The target is 3-beta hydroxysteroid dehydrogenase from Actinomycetes.

Target sequence: MRLTDRVAVVTGGTSGIGRAVAQRLLDEGAAAVVITGRDARRGAEVADQLGKHAHFRAQDVVREEQWPALLDEVIGRFGRLDVLVNNAGSSGGDEPQDPAGTTLPHWRTIMADNLDSVFLGCRAAVAVMGRATPGSIVNMSSTAALMSTPRFVAYGAAKAAVTHLTRSVAVHCARAGLTLRCNSVHPAMIDTELGASLLQQFDADPQRARDGYLTRVPLGELGRPEDVAGAVAYLASDDSRYVTGTQLVVSGGLGA

Starting minibinder sequence: GPRLSRARLTLALLRDLAEEGFSEDDLDDLLLGFQIRIQSGDVKLDPDGSNNNTYDHFERFARQVLDPAQVERVRALIERFRAAE

In silico complex, binder last:
């Protein structure tokens, strides 16, 4: 157990990758994992399903004032905050995102959801973490940050900017004498319906399993949310004590 | 046969589109964009266990990426997938 007694916040932790991250931090011995989201009913249900050390707080990650309120509450309740996972974000919905079709208001919405939210989380973390105990910020990005995205220019730009922000926050914390590391994780090709449960019944169809389109993924299969969660747990733990300002790609080799 | 996850259903659709001669650039755009939408929660699972929302969202997204003649071919493929379920 690499996270014994640690207290973590996972934004957007009620589904998909964020939920798998929360589960993995609990499995690694975290004393408390606070998941956030906008839907209080769903959030409470997910926290109950994750168990007695999971807790839910309603949050809109683009609301600046909610960040100090959240982190102060976590520290007040649990006595510490060791891990912040900035996972909340959005796809930008059904509106076009090619260069000619992206409106400025839509661009700004995507930037707020995927970049401003991470900035606000990092700023709040720098204010309170890495002082009494070592801390770790993990920013969820995408392989879209690392390749061209001609049909998703705002999303790709936001995720690329998260990469640069991560490096800058990491160096700032080190120079400020904070024991607070900051790294990003870049998933691709993750099947969020498959959790720790089985993919094997679909792999028993050989004509589907030899799908030529999976040749773009050198490992030859879709990743699982647990694969991303494992990377986050590594970056949250002391196993990565000398790792800061880096990008950890979890893509089965896509883009390599 | 067994019902595919949304991610595996996407790959199955894209494989069949590749066999119909769609360009690698178009298939890459469809894959990346639709995976982003699924991972972000935009493509909800149907309460009844069907794939109807997934098919509807895939077609709508294809309209953003592809020309109208290509979209009609996507729609025809989706109808074949529905019929096989």
């Amino acid at each position: 157990m690499r996270l014994t007694d640690r207290v973590a916040v996972v934004t957007g932790g009620t589904s998909g990758i964020g939920r798998a991250v929360a589960q993995r931090l609990l499995d690694e011995g975290a004393a408390a994992v606070v998941i956030t989201g906008r839907d209080a009913r769903r959030g409470a249900e997910v926290a109950d399903q994750l168990g007695k050390h999971a807790h839910f707080r309603a949050q809109d990650v683009v609301r600046e004032e909610q960040w100090p309120a959240l982190l102060d509450e976590v520290i007040g309740r649990f006595g510490r905050l060791d891990v912040l996972v900035n996972n909340a974000g959005s796809s930008g919905g059904d509106e076009p995102q090619d260069p000619a079709g992206t409106t400025l208001p839509h661009w700004r919405t995507i930037m707020a959801d995927n970049l401003d939210s991470v900035f606000l989380g990092c700023r709040a973390a720098v204010a309170v973490m890495g002082r009494a105990t070592p801390g770790s910020i993990v920013n969820m990005s995408s392989t879209a940050a690392l390749m061209s995205t001609p049909r998703f220019v705002a999303y790709g730009a936001a995720k690329a900017a998260v990469t640069h922000l991560t490096r800058s926050v990491a160096v700032h914390c080190a120079r400020a004498g904070l024991t607070l590391r900051c790294n990003s994780v870049h998933p691709a090709m993750i099947d969020t319906e498959l959790g720790a449960s089985l993919l094997q019944q679909f792999d028993a169809d050989p004509q589907r399993a030899r799908d030529g389109y999976l040749t773009r993924v050198p490992l030859g299969e879709l990743g699982r949310p647990e694969d991303v969660a494992g990377a986050v747990a590594y970056l949250a733990s002391d196993d990565s004590r000398y790792v800061t300002g880096t990008q950890l790609v979890v893509s089965g080799g896509l883009g390599a | 046969g067994p019902r595919l996850s949304r991610a595996r259903l996407t790959l199955a659709l894209l494989r069949d589109l590749a066999e119909e001669g769609f360009s690698e650039d178009d298939l890459d755009d469809l894959l990346l964009g639709f995976q982003i939408r699924i991972q972000s929660g935009d493509v909800k699972l149907d309460p009844d266990g069907s794939n109807n929302n997934t098919y509807d969202h895939f077609e709508r997204f294809a309209r953003q990426v592809l020309d109208p003649a290509q979209v009609e071919r996507v729609r025809a493929l989706i109808e074949r997938f529905r019929a096989a379920e």

Every structure and effect reported here comes from a computed prediction, not a measurement.

## Variant 1: S40H

Ser40, in binder helix 2, lies against target loop residues Ser90 and Ser91 and hydrogen-bonds to the Ser91 backbone. With S40H, the design ranks far better and becomes the reference, the design on which further swaps are made and judged.

His40 still touches both serines, reaches target Gly89 and Tyr155, and hydrogen-bonds to the tyrosine. Binder Arg37 also gains contact with target Phe152. The imidazole ring probably fills space that serine leaves empty while offering the tyrosine a polar partner.

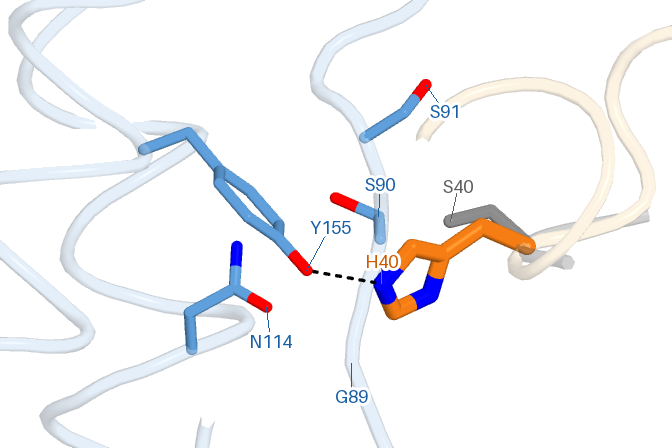
S40H, with the old side chain in gray, the new one in orange, and target Gly89, Ser90, Ser91, Asn114 and Tyr155 in blue. Each close-up shows one of several predicted models, with close polar atoms joined by dashes; the text follows the consensus of the predictions, so the two can differ.

## Variant 2: L14V, E24W, L45R

Leu14, in binder helix 1, rests against target Tyr213. Binder Glu24 only grazes target Tyr213 and Arg216, as binder Leu45 does target Glu193. Together the swaps rank far lower, and the reference stands.

The pose shifts: Val14 has no stable partner, Trp24 meets target Asp211 and Gly212, and Arg45 remains marginal. Binder Arg15 ends up near the like-charged target Arg208. Poorer packing around Tyr213 and charge repulsion may both contribute.

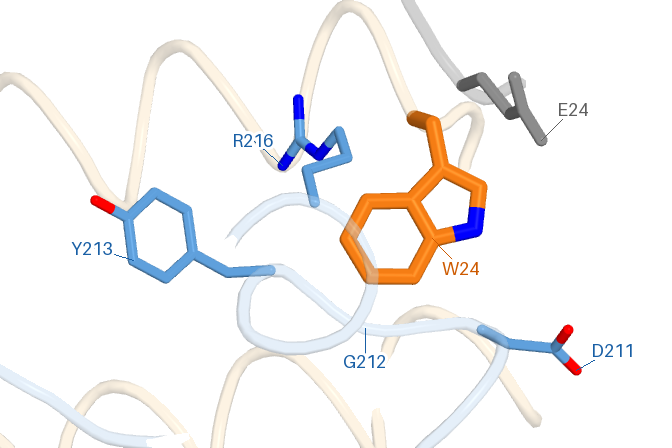
E24W beside target Asp211, Gly212, Tyr213 and Arg216.

## Variant 3: G1S, Q35H, I38M

Binder Gly1 has no lasting target contact. In helix 2, Gln35 touches target Met189 and Ile38 brushes target Thr192. The combination is predicted to be harmless but no improvement, so it is not kept.

His35 adds a hydrogen bond to the Met189 backbone, and the Met38 backbone bonds to Thr192, while binder Val65 loses its bond to target Arg151. These gains and losses may offset each other.

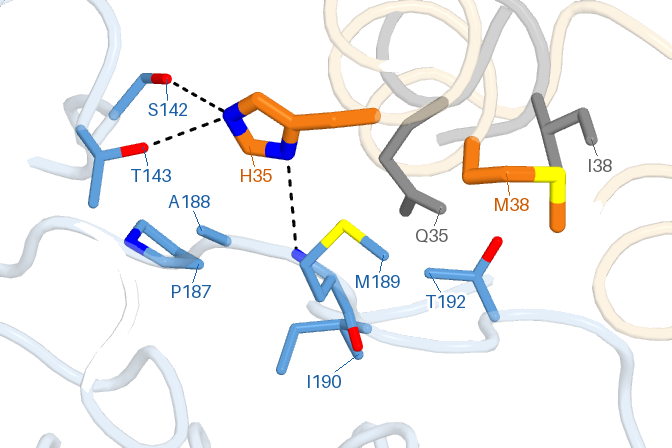
Q35H and I38M among target residues including Ser142, Thr143, Met189 and Thr192.

## Variant 4: L11F

Leu11, in binder helix 1, nestles among target Gly212, Tyr213, Leu214 and Leu222, and shares a backbone hydrogen bond with Tyr213. The L11F variant is predicted to bind worse and is set aside.

Phe11 keeps the three hydrophobic partners but loses Gly212 and the backbone bond, and binder Ala18 parts from Tyr213. The rigid ring may fit less well than leucine while the rest of the binder is unchanged.

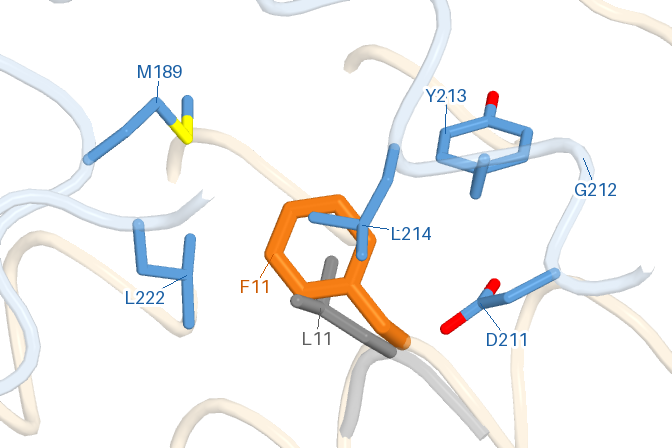
L11F with target Met189, Gly212, Tyr213, Leu214 and Leu222.

## Variant 5: L14E, Q39V, D42K

In the reference, binder Leu14 touches target Tyr213, binder Gln39 touches target Ile17, and binder Asp42 hydrogen-bonds to target Ser91. This variant ranks far worse and is dropped.

Its placement on the target is too uncertain for new contacts to be read. A charge in place of hydrophobic Leu14 is one plausible cause, but the shorter side chain at 39 or the charge reversal at 42 could also be responsible.

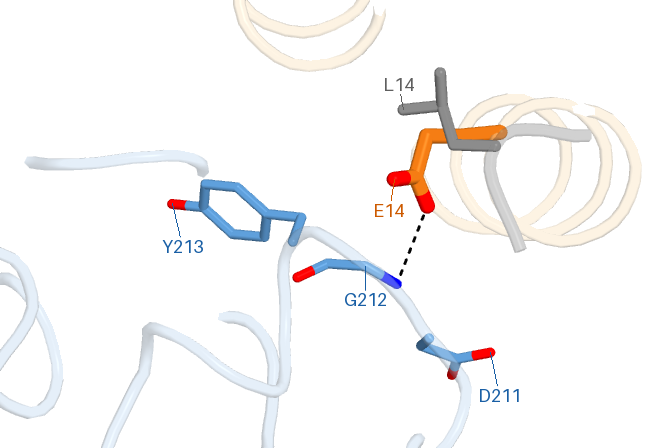
L14E with target Asp211, Gly212 and Tyr213.

## Variant 6: D42T

Asp42 sits in the loop after binder helix 2, where it hydrogen-bonds to target Ser91. D42T leaves the ranking essentially unchanged, and the reference keeps aspartate.

Thr42 preserves the bond and also touches target Gly93. This suggests that a small hydrogen-bonding side chain is enough here, with or without a negative charge.

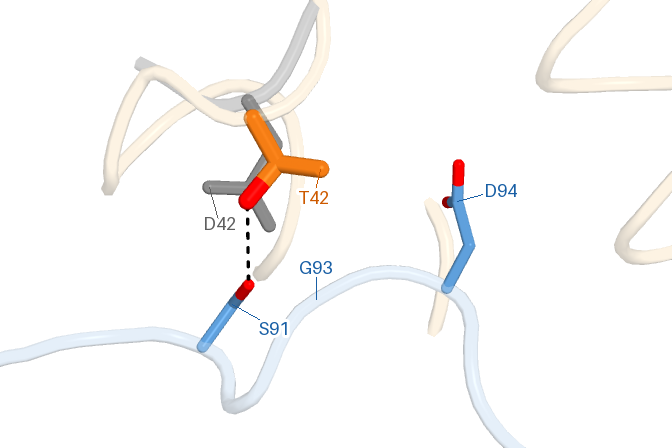
D42T next to target Ser91, Gly93 and Asp94.

## Variant 7: A12E, E24D, Q35M

Binder Ala12 skims target Asp211 and Gly212, binder Glu24 skims target Tyr213 and Arg216, and binder Gln35 lies against target Met189. The three swaps rank about level with the reference and are not carried forward.

Glu12 finds no regular partner, Asp24 forms a salt bridge with Arg216, and Met35 stays on Met189. Binder Leu11 loses its contacts with Gly212 and Tyr213, including the backbone bond, so losing that bond is probably not the whole explanation for variant 4.

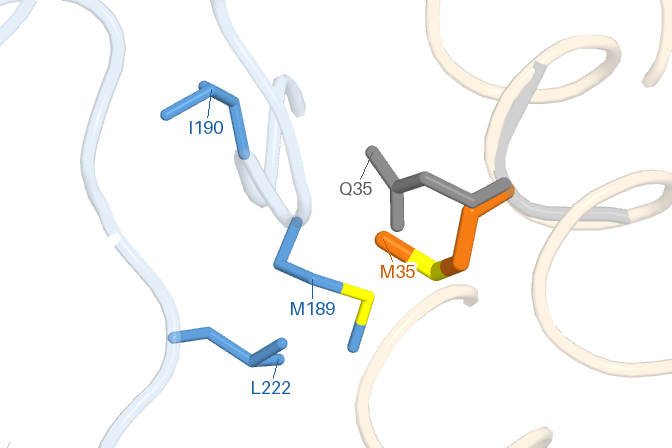
Q35M near target Met189, Ile190 and Leu222.

## Variant 8: A7D, L14V, H40Y

Binder Ala7 contacts target Asp191, binder Leu14 contacts target Tyr213, and binder His40 spans target Gly89 to Ser91 and Tyr155. The variant is predicted to bind far worse, leaving the reference in place.

Asp7 bonds to the backbone of target Thr192 but puts its negative charge beside Asp191. Val14 again loses Tyr213. Tyr40 keeps histidine's partners and adds a hydrogen bond to target Lys159. The contacts therefore cast more suspicion on the helix 1 swaps, although the bulkier tyrosine cannot be cleared.

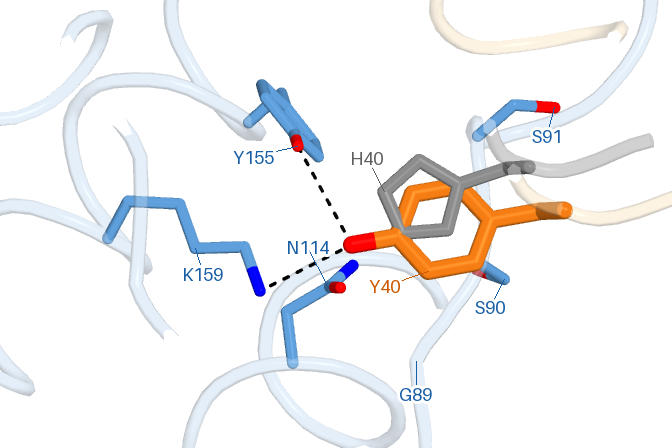
H40Y with target Gly89, Ser90, Ser91, Tyr155 and Lys159.

## Variant 9: E24D

Glu24, early in binder helix 2, makes only glancing contact with target Tyr213 and Arg216. On its own, E24D is predicted to be harmless, and the reference does not change.

Asp24 just reaches Tyr213 and lacks the salt bridge seen in variant 7. Both variants rank like the reference, suggesting that the length of this acidic side chain matters little.

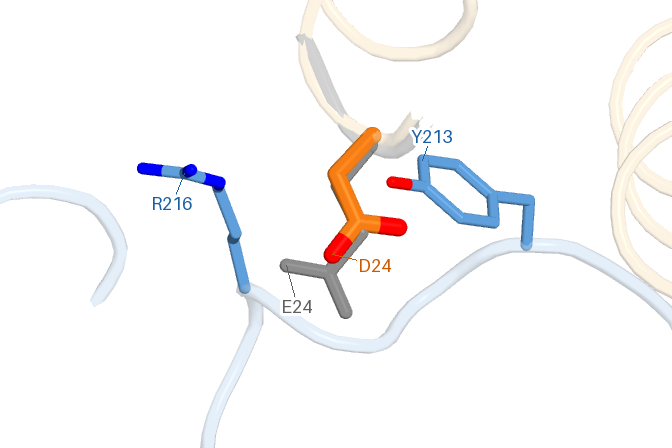
E24D beside target Tyr213 and Arg216.

## Variant 10: L11F, F34M, F61V

Binder Leu11 sits against target Gly212, Tyr213, Leu214 and Leu222. Phe34, in binder helix 2, has no consistent target contact, and Phe61, in helix 3, leans on target Phe152. The combination ranks higher and becomes the new reference.

The pose shifts. Phe11 now lies among target Met189, Tyr213 and Leu222, Met34 grazes Met189, and Val61 has no stable target partner. Binder Ala7 and Thr10 also reach Met189, and binder Leu32 picks up Phe152, though the salt bridge from binder Asp29 to target Arg151 is lost. Since L11F alone ranks lower, removing two bulky rings may let the helices settle in a way that accommodates Phe11. No single swap can be credited.

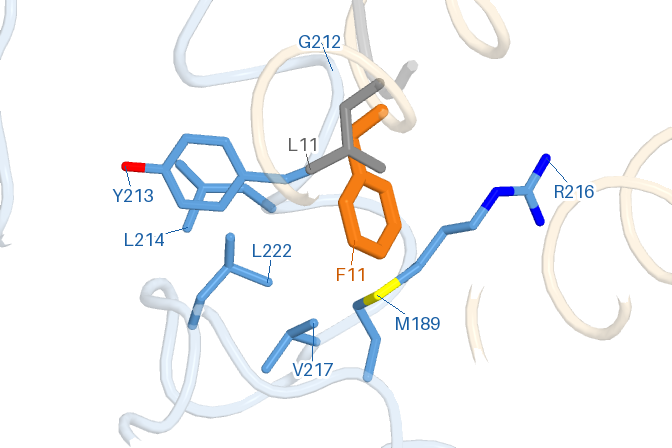
L11F among target residues including Met189, Tyr213, Val217 and Leu222.

## Variant 11: H40L

In the new reference, binder His40 touches target Gly89, Ser90, Ser91 and Tyr155, hydrogen-bonding to the first two backbones and to the tyrosine. H40L is predicted to be harmful, so histidine stays.

Leu40 still contacts the three loop residues but loses Tyr155 and all those hydrogen bonds. Bulk alone seems insufficient at a site lined with backbone groups and hydroxyls, which leucine's side chain cannot bond to.

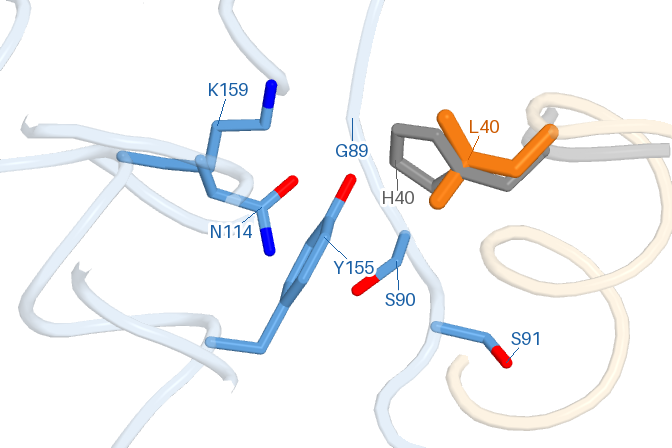
H40L with target Gly89, Ser90, Ser91 and Tyr155.

## Variant 12: R3H, L9W, Q64H

Binder Arg3 and Leu9 have no persistent target partners. Gln64, in binder helix 3, touches target Asp94, hydrogen-bonds to the backbones of target Gly93 and Glu95, and bonds through its own backbone to target Arg151. The variant ranks far lower and is discarded.

His3 reaches target Leu198, while Trp9 remains unengaged. His64 touches Asp94 and Glu95 but trades glutamine's hydrogen bonds for one to the Asp94 backbone, and binder Arg60 stops packing against Asp94. This disruption may explain the drop, though the other swaps could contribute.

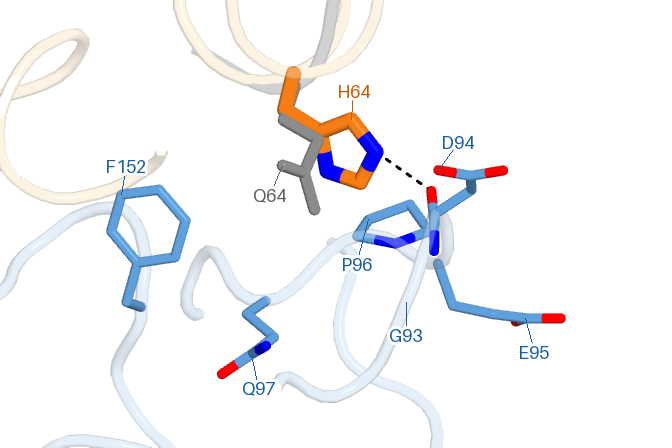
Q64H beside target Gly93, Asp94, Glu95 and Pro96.

## Variant 13: S5I, R8V, Q64H

Binder Ser5 and Arg8 hold target Asp191 through a hydrogen bond and a salt bridge, respectively, while binder Gln64 bonds to the target loop at Gly93 and Glu95. With all three replaced, the design is predicted to bind worse and is not kept.

Ile5 touches target Asp191 and Leu194, Val8 meets target Tyr213 and Leu222, and His64 rests on target Pro96 without hydrogen bonds. Binder Arg6 and Ala7 form new bonds to Asp191, apparently without making up the loss. Q64H is again a suspect, but its effect is not isolated.

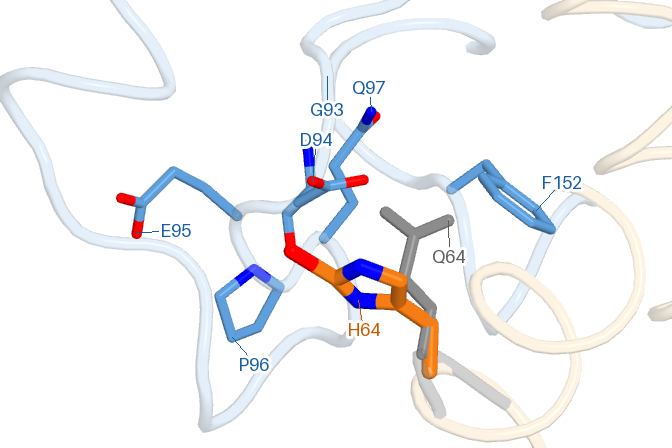
Q64H with target Gly93 through Gln97 and Phe152.

## Variant 14: G1K

Gly1, at the binder's amino terminus, makes no sustained contact with the target. G1K ranks about the same as the reference and is not adopted.

Lys1 only brushes target Phe202. The chain end is probably too mobile and peripheral to matter much.

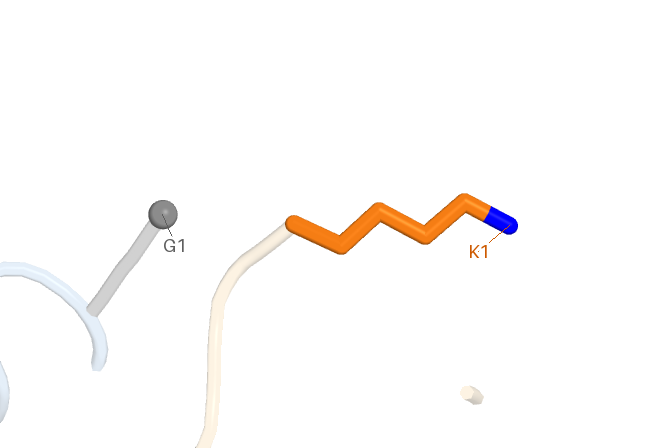
G1K, with the old binder laid onto the new pose and no target residue close enough to be drawn.

## Variant 15: I38Y

Ile38, in binder helix 2, sits against target Met189 and Thr192. I38Y is predicted to be neither helpful nor harmful, and the reference stands.

Tyr38 instead lies against target Asp191 and Leu222, and its backbone bonds to Thr192. Binder Arg6 gains a salt bridge with Asp191, while binder Ser5 and Ala7 lose their contacts there. The larger ring seems to redistribute contacts without a net gain.

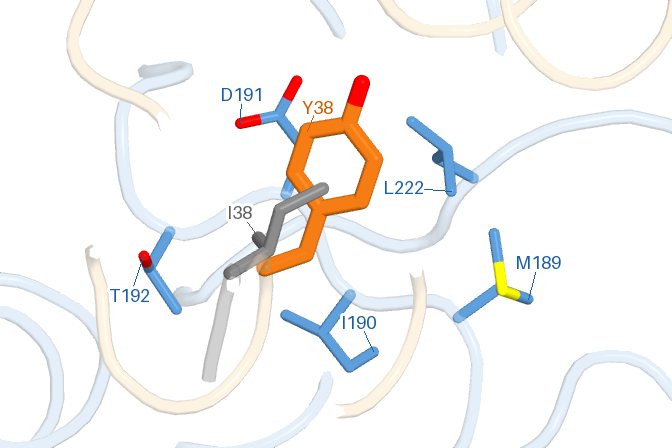
I38Y among target Met189, Ile190, Asp191, Thr192 and Leu222.

## Final design and target preferences

The best design is variant 10, which carries L11F, F34M, S40H and F61V. It ranks far better than the start, and its interface is predicted with confidence.

Final sequence: GPRLSRARLTFALLRDLAEEGFSEDDLDDLLLGMQIRIQHGDVKLDPDGSNNNTYDHFERVARQVLDPAQVERVRALIERFRAAE

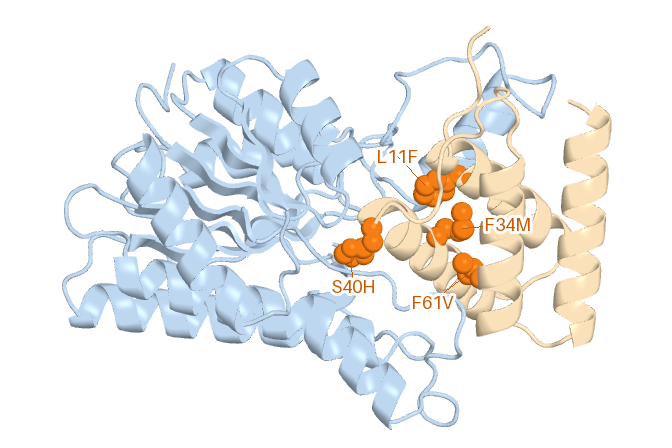
The final complex, with the target in pale blue, the binder in pale orange and side chains that differ from the start as orange spheres.

The predictions most clearly favor histidine at binder position 40, where a hydrogen-bonding ring links target Gly89 and Ser90 with Tyr155. It outranks both serine and leucine in single swaps. The best model also covers two hydrophobic patches: binder Ala7, Phe11, Leu31 and Ile38 surround target Met189, and binder Leu32, Ile36 and Val65 cover target Phe152. Phenylalanine at 11 is favored only in company with F34M and F61V.

Polar contacts complete the modelled interface. Binder Glu24 and Asp28 pair with target Arg216, binder Arg37 and Arg60 with target Asp94, and binder Arg6 and Arg8 with target Glu193 and Asp191, respectively. The binder tolerates either acid at 24, isoleucine or tyrosine at 38, and aspartate or threonine at 42.

On the less certain evidence of combined swaps, the predictions favor keeping binder Leu14 and Gln64, along with polar partners for target Asp191 at binder positions 5 and 8. They disfavor a shorter or charged side chain at 14, histidine at 64, and an acid at 7, where it faces another negative charge.